Side-chain preferences of a nanobody modelled against a BadM/Rrf2 family regulator

A serine near the end of a helix, its backbone hydrogen-bonded directly to that of the starting nanobody, marked the site examined on a BadM/Rrf2 family transcriptional regulator from Alphaproteobacteria. All structures were computed, and the effect of each substitution was inferred from the predicted interface rather than measured.

Target sequence: MRLTQFTDFGLRALMRLAGAPDRAFATAELAREFGISRHHLAKVVARLASAGLVRTRRGGGGGLSLARPPEKITLGEVVRLLEADQALVECFATTGGGCTLLPDCRLKGRLARAEIAFLAELDRSTLADCAWKPRTA

Starting nanobody: EVQLVESGGGVVQPGRSLRLSCAASGFTLRLYLMSWVRQAPGKGLEWIGDIALGSYTNYNPSLKSLVTISRDDSTNTLYLQMNSLRAEDTAIYYCAKKEYEDGEDSFLWGKGTLVTVSS

Folding the sequences together gives this model.
């Protein structure tokens, strides 16, 4: 299983916010820190804000911060959110997929259990466990 | 098309309980911050509470002991349980979906359901 770049950027942003929970970050600041496009990060922020994981404020004192304690946010729920439109195989897709092996596909059941196990393992960790700070300058 | 349809309103006696529903279509409800808001006659909007990813809830402190927000992911439905209803709980109750676009927060509102608490 391979996580998307969208999910990678979302996890990095959340880990950075968790490392400084009392601070607000400009989106441009985070983009520079991680070396990613501001446009791509802005799309990630929109997904996180709509889900209630981050707060955003506009204006000169605005910025991005966590909307709830990092110890209450599991890695599994973040990955489920950021990967919501992805399917492990075509027959897991929300449109029903094009798998020619249905309905007798024994592989589908095994892959579904593996995906559940992957996400269940991530549910054992919180964002607080993965909080990140840059080393002191 | 994104739609929110509230139901379960009606006339109810003081002291009773009531559960309101908000059926969501066109999006996966559990992935968004969902809120309940009410408006009593002649009053402004009052935020009741919200539920976010992972079933994380926040409530208006003045209502916290009287209400519970939940959702059923299998039916894509949001709920508001209200207990010990009083005449001042008479209001139109709305569910709302948080949206974020162009650096701005906004909400998509349902049409509301009327609750009247009277003997």
């Amino acid at each position: 299983m391979r996580l998307t770049q969208f999910t990678d950027f979302g996890l990095r942003a959340l880990m950075r916010l968790a490392g400084a929970p009392d601070r607000a970050f400009a989106t441009a600041e985070l983009a520079r820190e991680f070396g990613i496009s501001r446009h791509h990060l802005a799309k990630v922020v929109a997904r996180l804000a709509s889900a209630g994981l981050v707060r955003t404020r506009r204006g000169g004192g605005g910025g991005l911060s966590l909307a709830r304690p990092p110890e209450k946010i599991t890695l599994g729920e973040v990955v489920r959110l950021l990967e919501a439109d992805q399917a492990l195989v075509e027959c897991f897709a929300t449109t029903g997929g094009g798998c020619t092996l249905l309905p007798d596909c024994r592989l589908k059941g095994r892959l579904a259990r593996a995906e559940i196990a992957f996400l269940a393992e991530l549910d054992r960790s919180t964002l607080a466990d993965c909080a990140w700070k840059p080393r002191t300058a | 098309e994104v739609q929110l349809v509230e139901s379960g309103g009606g006339v109810v006696q003081p002291g009773r309980s009531l559960r309101l529903s908000c059926a969501a279509s066109g999006f996966t409800l559990r992935l968004y911050l969902m809120s309940w808001v009410r408006q009593a006659p002649g009053k402004g909007l009052e935020w009741i509470g919200d539920i976010a990813l992972g079933s994380y809830t926040n409530y208006n402190p003045s209502l916290k002991s009287l209400v519970t927000i939940s959702r059923d992911d299998s039916t894509n439905t949001l709920y508001l349980q209200m207990n010990s209803l009083r005449a001042e709980d008479t209001a139109i109750y709305y569910c709302a979906k948080k949206e974020y676009e162009d650096g701005e927060d906004s909400f998509l509102w349902g049409k509301g359901t009327l609750v009247t608490v009277s003997s």

Residues were numbered sequentially along each chain, without an antibody numbering scheme. Each candidate was made from, and compared with, the best design so far, termed the template.

The first candidate, Y56A in CDR2, was predicted to impair binding. The tyrosine had rested against target loop residues R68, P69 and K72, and with alanine the nanobody could not be placed reliably. A methyl group was probably too small to cover this surface.

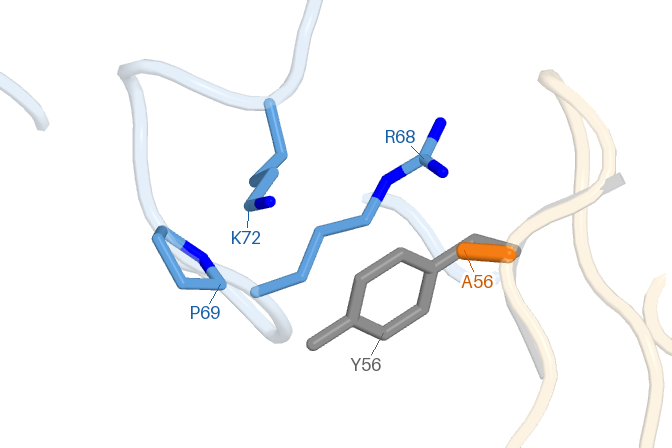
Y56A overlaid on the template's pose, with the old side chain in gray, the new one in orange and target R68, P69 and K72 in blue. Each close-up shows one of several predicted models, with close polar atoms joined by dashes; the text goes by what most predictions agree on, which may be fewer bonds.

With Y56W, predicted affinity was higher, and this candidate became the template. Tryptophan met the same target residues, R68, P69 and K72, although binder Y32 lost its hydrogen bond to target R47. The broader ring may have better covered the proline and the aliphatic stems of the basic side chains.

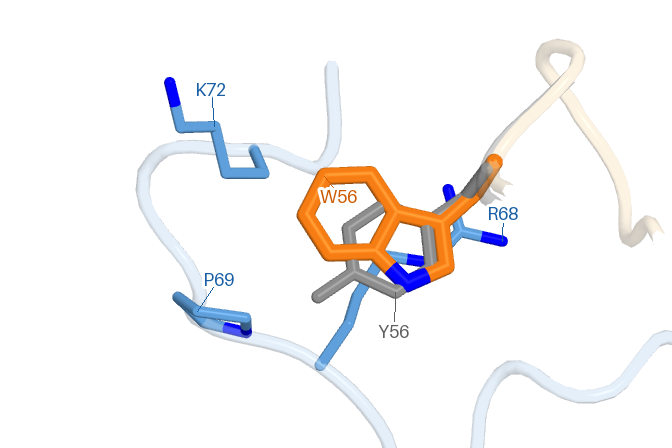
Y56W beside target R68, P69 and K72.

W56Q was computed to be strongly unfavorable. The packing against target R68, P69 and K72 gave way to an uncertain binding mode, suggesting that a flexible polar amide could not stand in for an aromatic face.

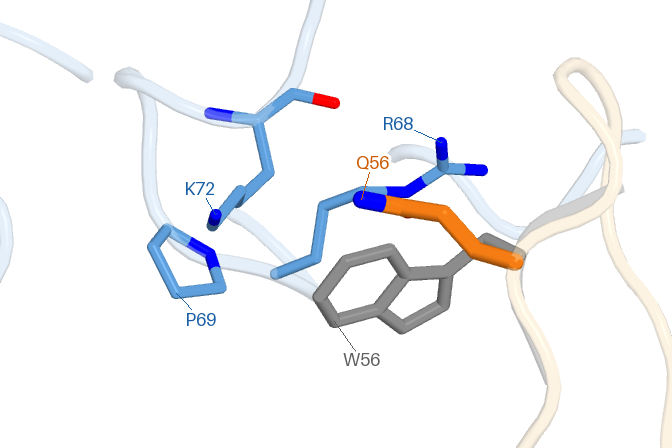
W56Q overlaid on the template's pose, with target R68, P69 and K72.

In CDR1, L33Y had a large negative predicted effect. The leucine had formed the main-chain hydrogen bond with target S50 and lain against target G52, whereas tyrosine yielded no dependable complex. Where the backbones approached so closely, there was probably little room for a long, rigid ring.

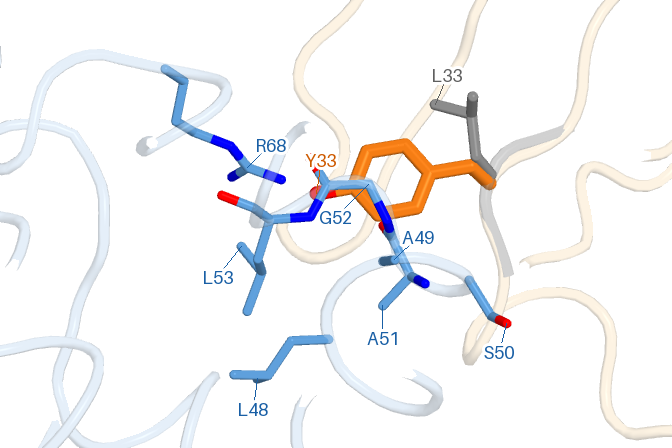
L33Y overlaid on the template's pose, with target L48 to L53 and R68.

Predicted affinity was lower for the CDR2 substitution L53G. This binder leucine had nestled against the target's L53, E77 and L81, with a backbone hydrogen bond to target R68. Glycine left the nanobody's position in doubt, plausibly because it removed hydrophobic packing and loosened the loop.

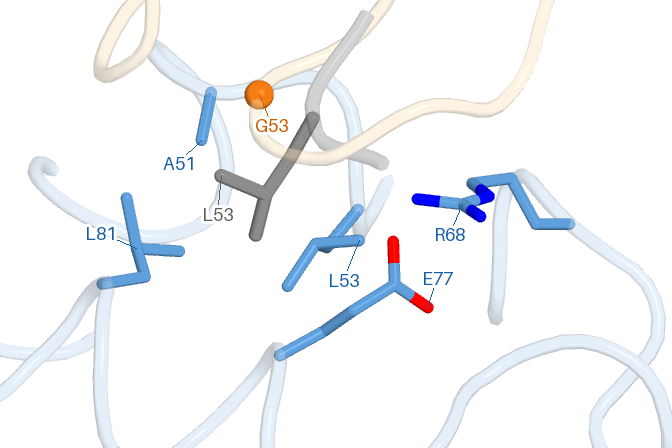
Binder L53G with target A51, L53, R68, E77 and L81.

The CDR1 substitution L31V was predicted to impair binding. Leucine had reached target L81 and A84, but valine reached only L81. The shorter side chain appeared to cover this nonpolar patch less well, and a new contact between binder A52 and target G52 did not compensate.

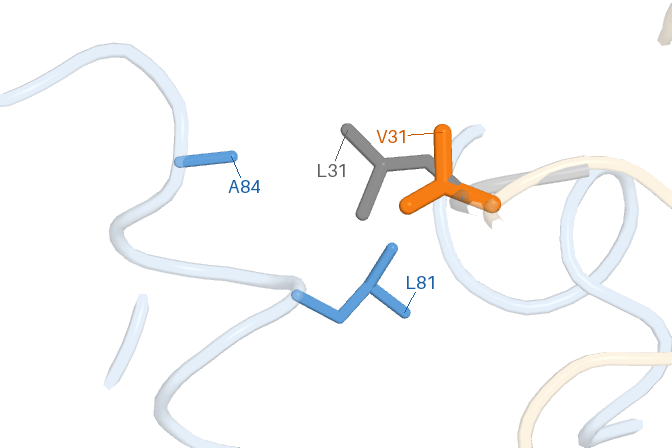
L31V beside target L81 and A84.

Y100N, in CDR3, was computed to be favorable and was carried forward. Tyrosine had contacted target A46, A49 and T56 and made a backbone hydrogen bond to S50; asparagine kept only the A46 contact. Elsewhere, binder A52 settled against target G52, and binder K98 against target S50. The local losses did not explain the improvement, though removing the large ring may have let neighboring residues sit closer.

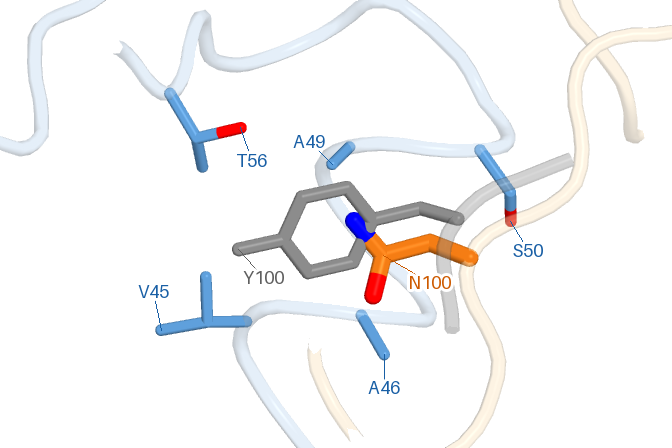
Y100N with target V45, A46, A49, S50 and T56.

L31F was predicted to be tolerated, with no clear change, and the template was kept. Leucine by then touched only target L81, while phenylalanine also reached R80 and A84. However, binder R30 came near the like-charged target R80, and binder K98 lost its contact with target S50, which may have cancelled the added packing.

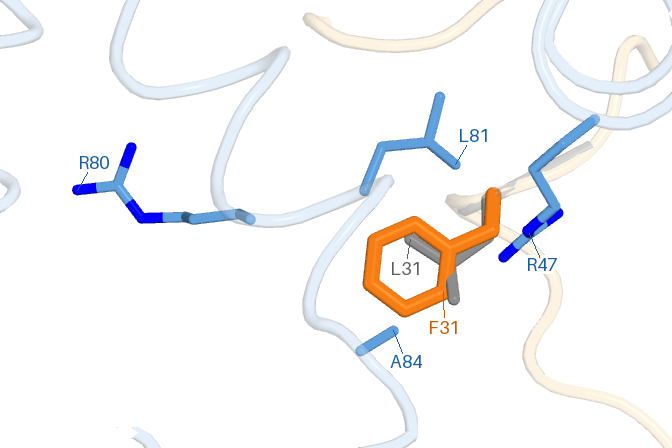
L31F with target R47, R80, L81 and A84.

The candidate carrying L33S had much lower predicted affinity. In place of leucine's hydrogen bond to target S50 and contact with target G52, no reliable arrangement emerged. Serine has the same backbone groups, so the leucine side chain presumably helped to hold them in position. Together with the tyrosine result, this suggested a need for moderate nonpolar bulk.

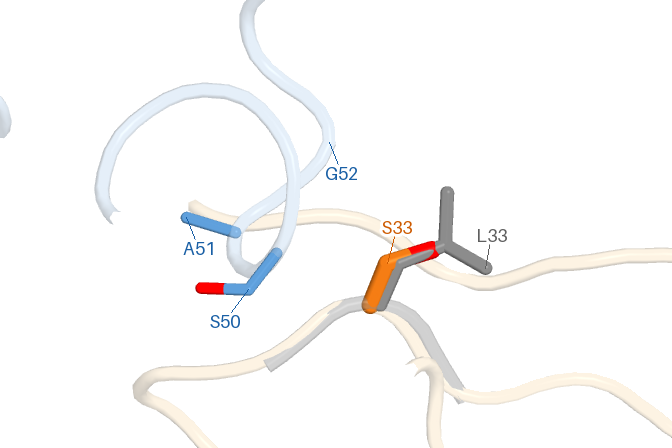
L33S overlaid on the template's pose, with target S50, A51 and G52.

D105G, in CDR3, was predicted to be severely damaging. The aspartate had only grazed target T56, yet with glycine the complex became uncertain. So slight a contact could not account for the result; glycine may instead have disturbed the shape of the loop.

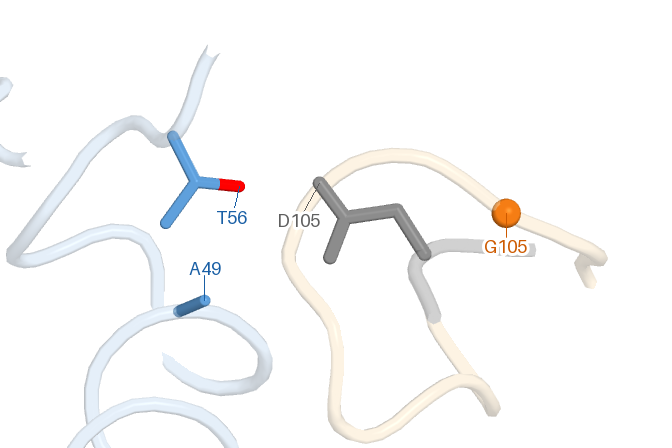
D105G beside target A49 and T56.

For W56M, the predicted effect was strongly negative. Tryptophan had covered target R68, P69 and K72, whereas methionine gave no trustworthy placement. Hydrophobicity alone thus seemed insufficient, and every variant at this position was consistent with a preference for a broad, flat ring.

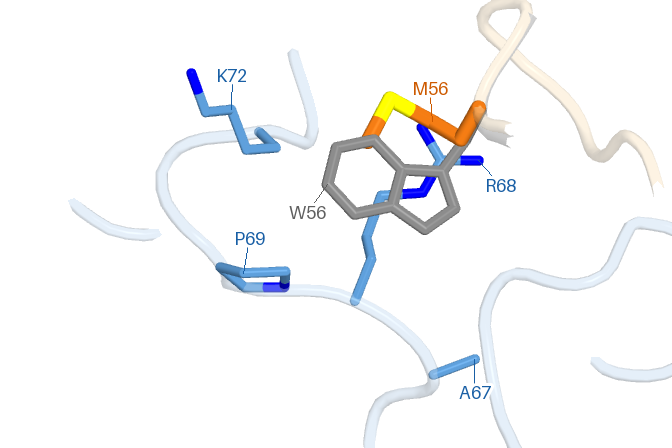
W56M overlaid on the template's pose, with target A67, R68, P69 and K72.

Y32T, in CDR1, was computed to be unfavorable. The tyrosine had leaned on target S50, while threonine merely brushed S50 and A51. Its short, branched side chain probably could not span the distance to the helix.

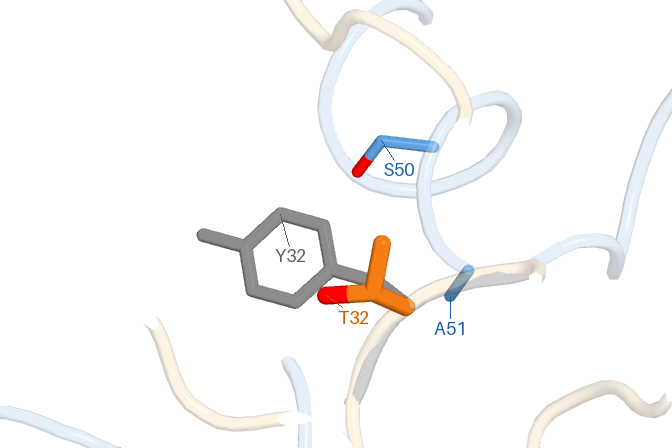
Y32T beside target S50 and A51.

The CDR2 substitution G54A was predicted to impair binding greatly. Glycine had made only marginal contact with target R68 and E77, and alanine left no well-defined binding mode. The added methyl group may have lacked room, or the turn may have required backbone angles that glycine adopts most easily.

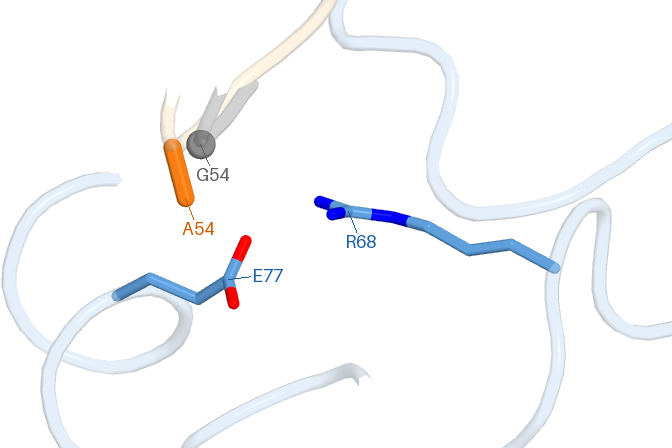
G54A with target R68 and E77.

E104H, in CDR3, lowered predicted affinity. Glutamate had formed a salt bridge with R58 in a target loop, whereas histidine made no persistent contact with the target. Loss of the complementary negative charge was the likeliest cause.

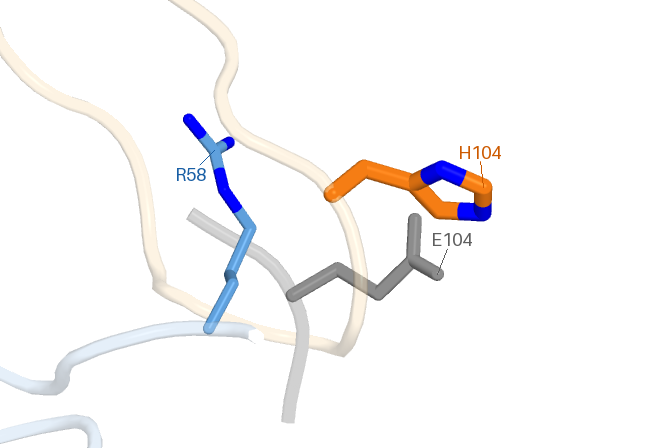
E104H beside target R58.

R30E and N100H, introduced together, were predicted to be advantageous, and both entered the template. Neither arginine nor glutamate at binder position 30 engaged the target consistently. Histidine at position 100 reached target A49 and T56 as well as A46, which asparagine had already touched. A compact ring may have suited this small-residue surface better than tyrosine had, and the charge reversal may have eased repulsion from basic target residues, but neither substitution was tested alone.

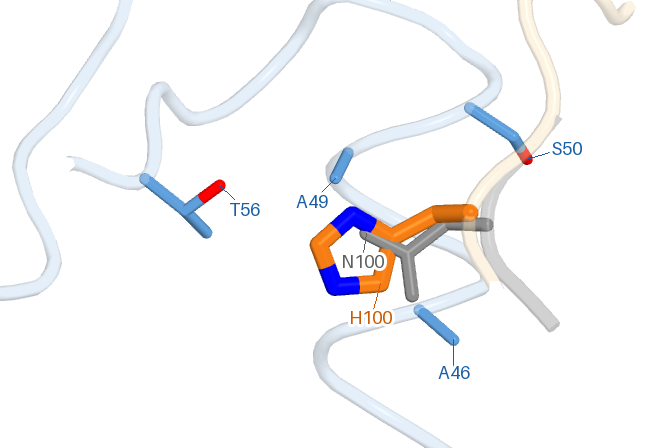
N100H with target A46, A49, S50 and T56.

The predicted effect of E99H, in CDR3, was positive, and the substitution was retained. Glutamate and histidine each only skimmed target S50, but the neighboring binder H100 gained a backbone hydrogen bond to that serine. The benefit therefore seemed indirect, perhaps arising from a small adjustment of the loop.

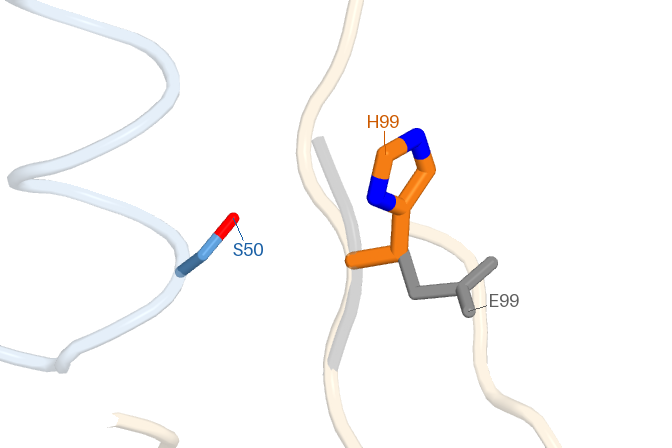
E99H beside target S50.

This last candidate was the best overall. It differed from the start by R30E, Y56W, E99H and Y100H, its predicted affinity was far higher, and its interface was modelled with confidence. In that model, binder K98 hydrogen-bonded to the backbone of target A49, and binder L53 shared a main-chain hydrogen bond with target A51.

Final nanobody: EVQLVESGGGVVQPGRSLRLSCAASGFTLELYLMSWVRQAPGKGLEWIGDIALGSWTNYNPSLKSLVTISRDDSTNTLYLQMNSLRAEDTAIYYCAKKHHEDGEDSFLWGKGTLVTVSS

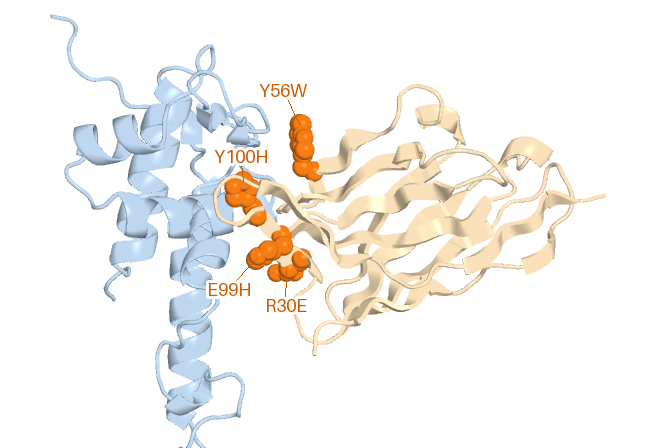
The whole final complex, with the target in pale blue, the nanobody in pale orange and side chains that differ from the start as orange spheres.

Taken together, the predictions favored a binder with a broad aromatic residue at position 56, tryptophan being the best tried, against target R68, P69 and K72. They favored leucine at binder position 33, beside the backbone pairing with target S50, and at position 53, against target L53, E77 and L81. Support came from leucine or phenylalanine at binder position 31, tyrosine at 32, and glutamate at 104 opposite target R58. Histidine was preferred to glutamate at binder position 99, and position 100 did better with a residue smaller than tyrosine, whether asparagine or, alongside R30E, histidine. The changes to avoid most were a nonaromatic residue at binder position 56, a bulky ring or small polar residue at 33, an added side chain at G54 and glycine in place of D105, the last two despite scarcely any direct contact with the target.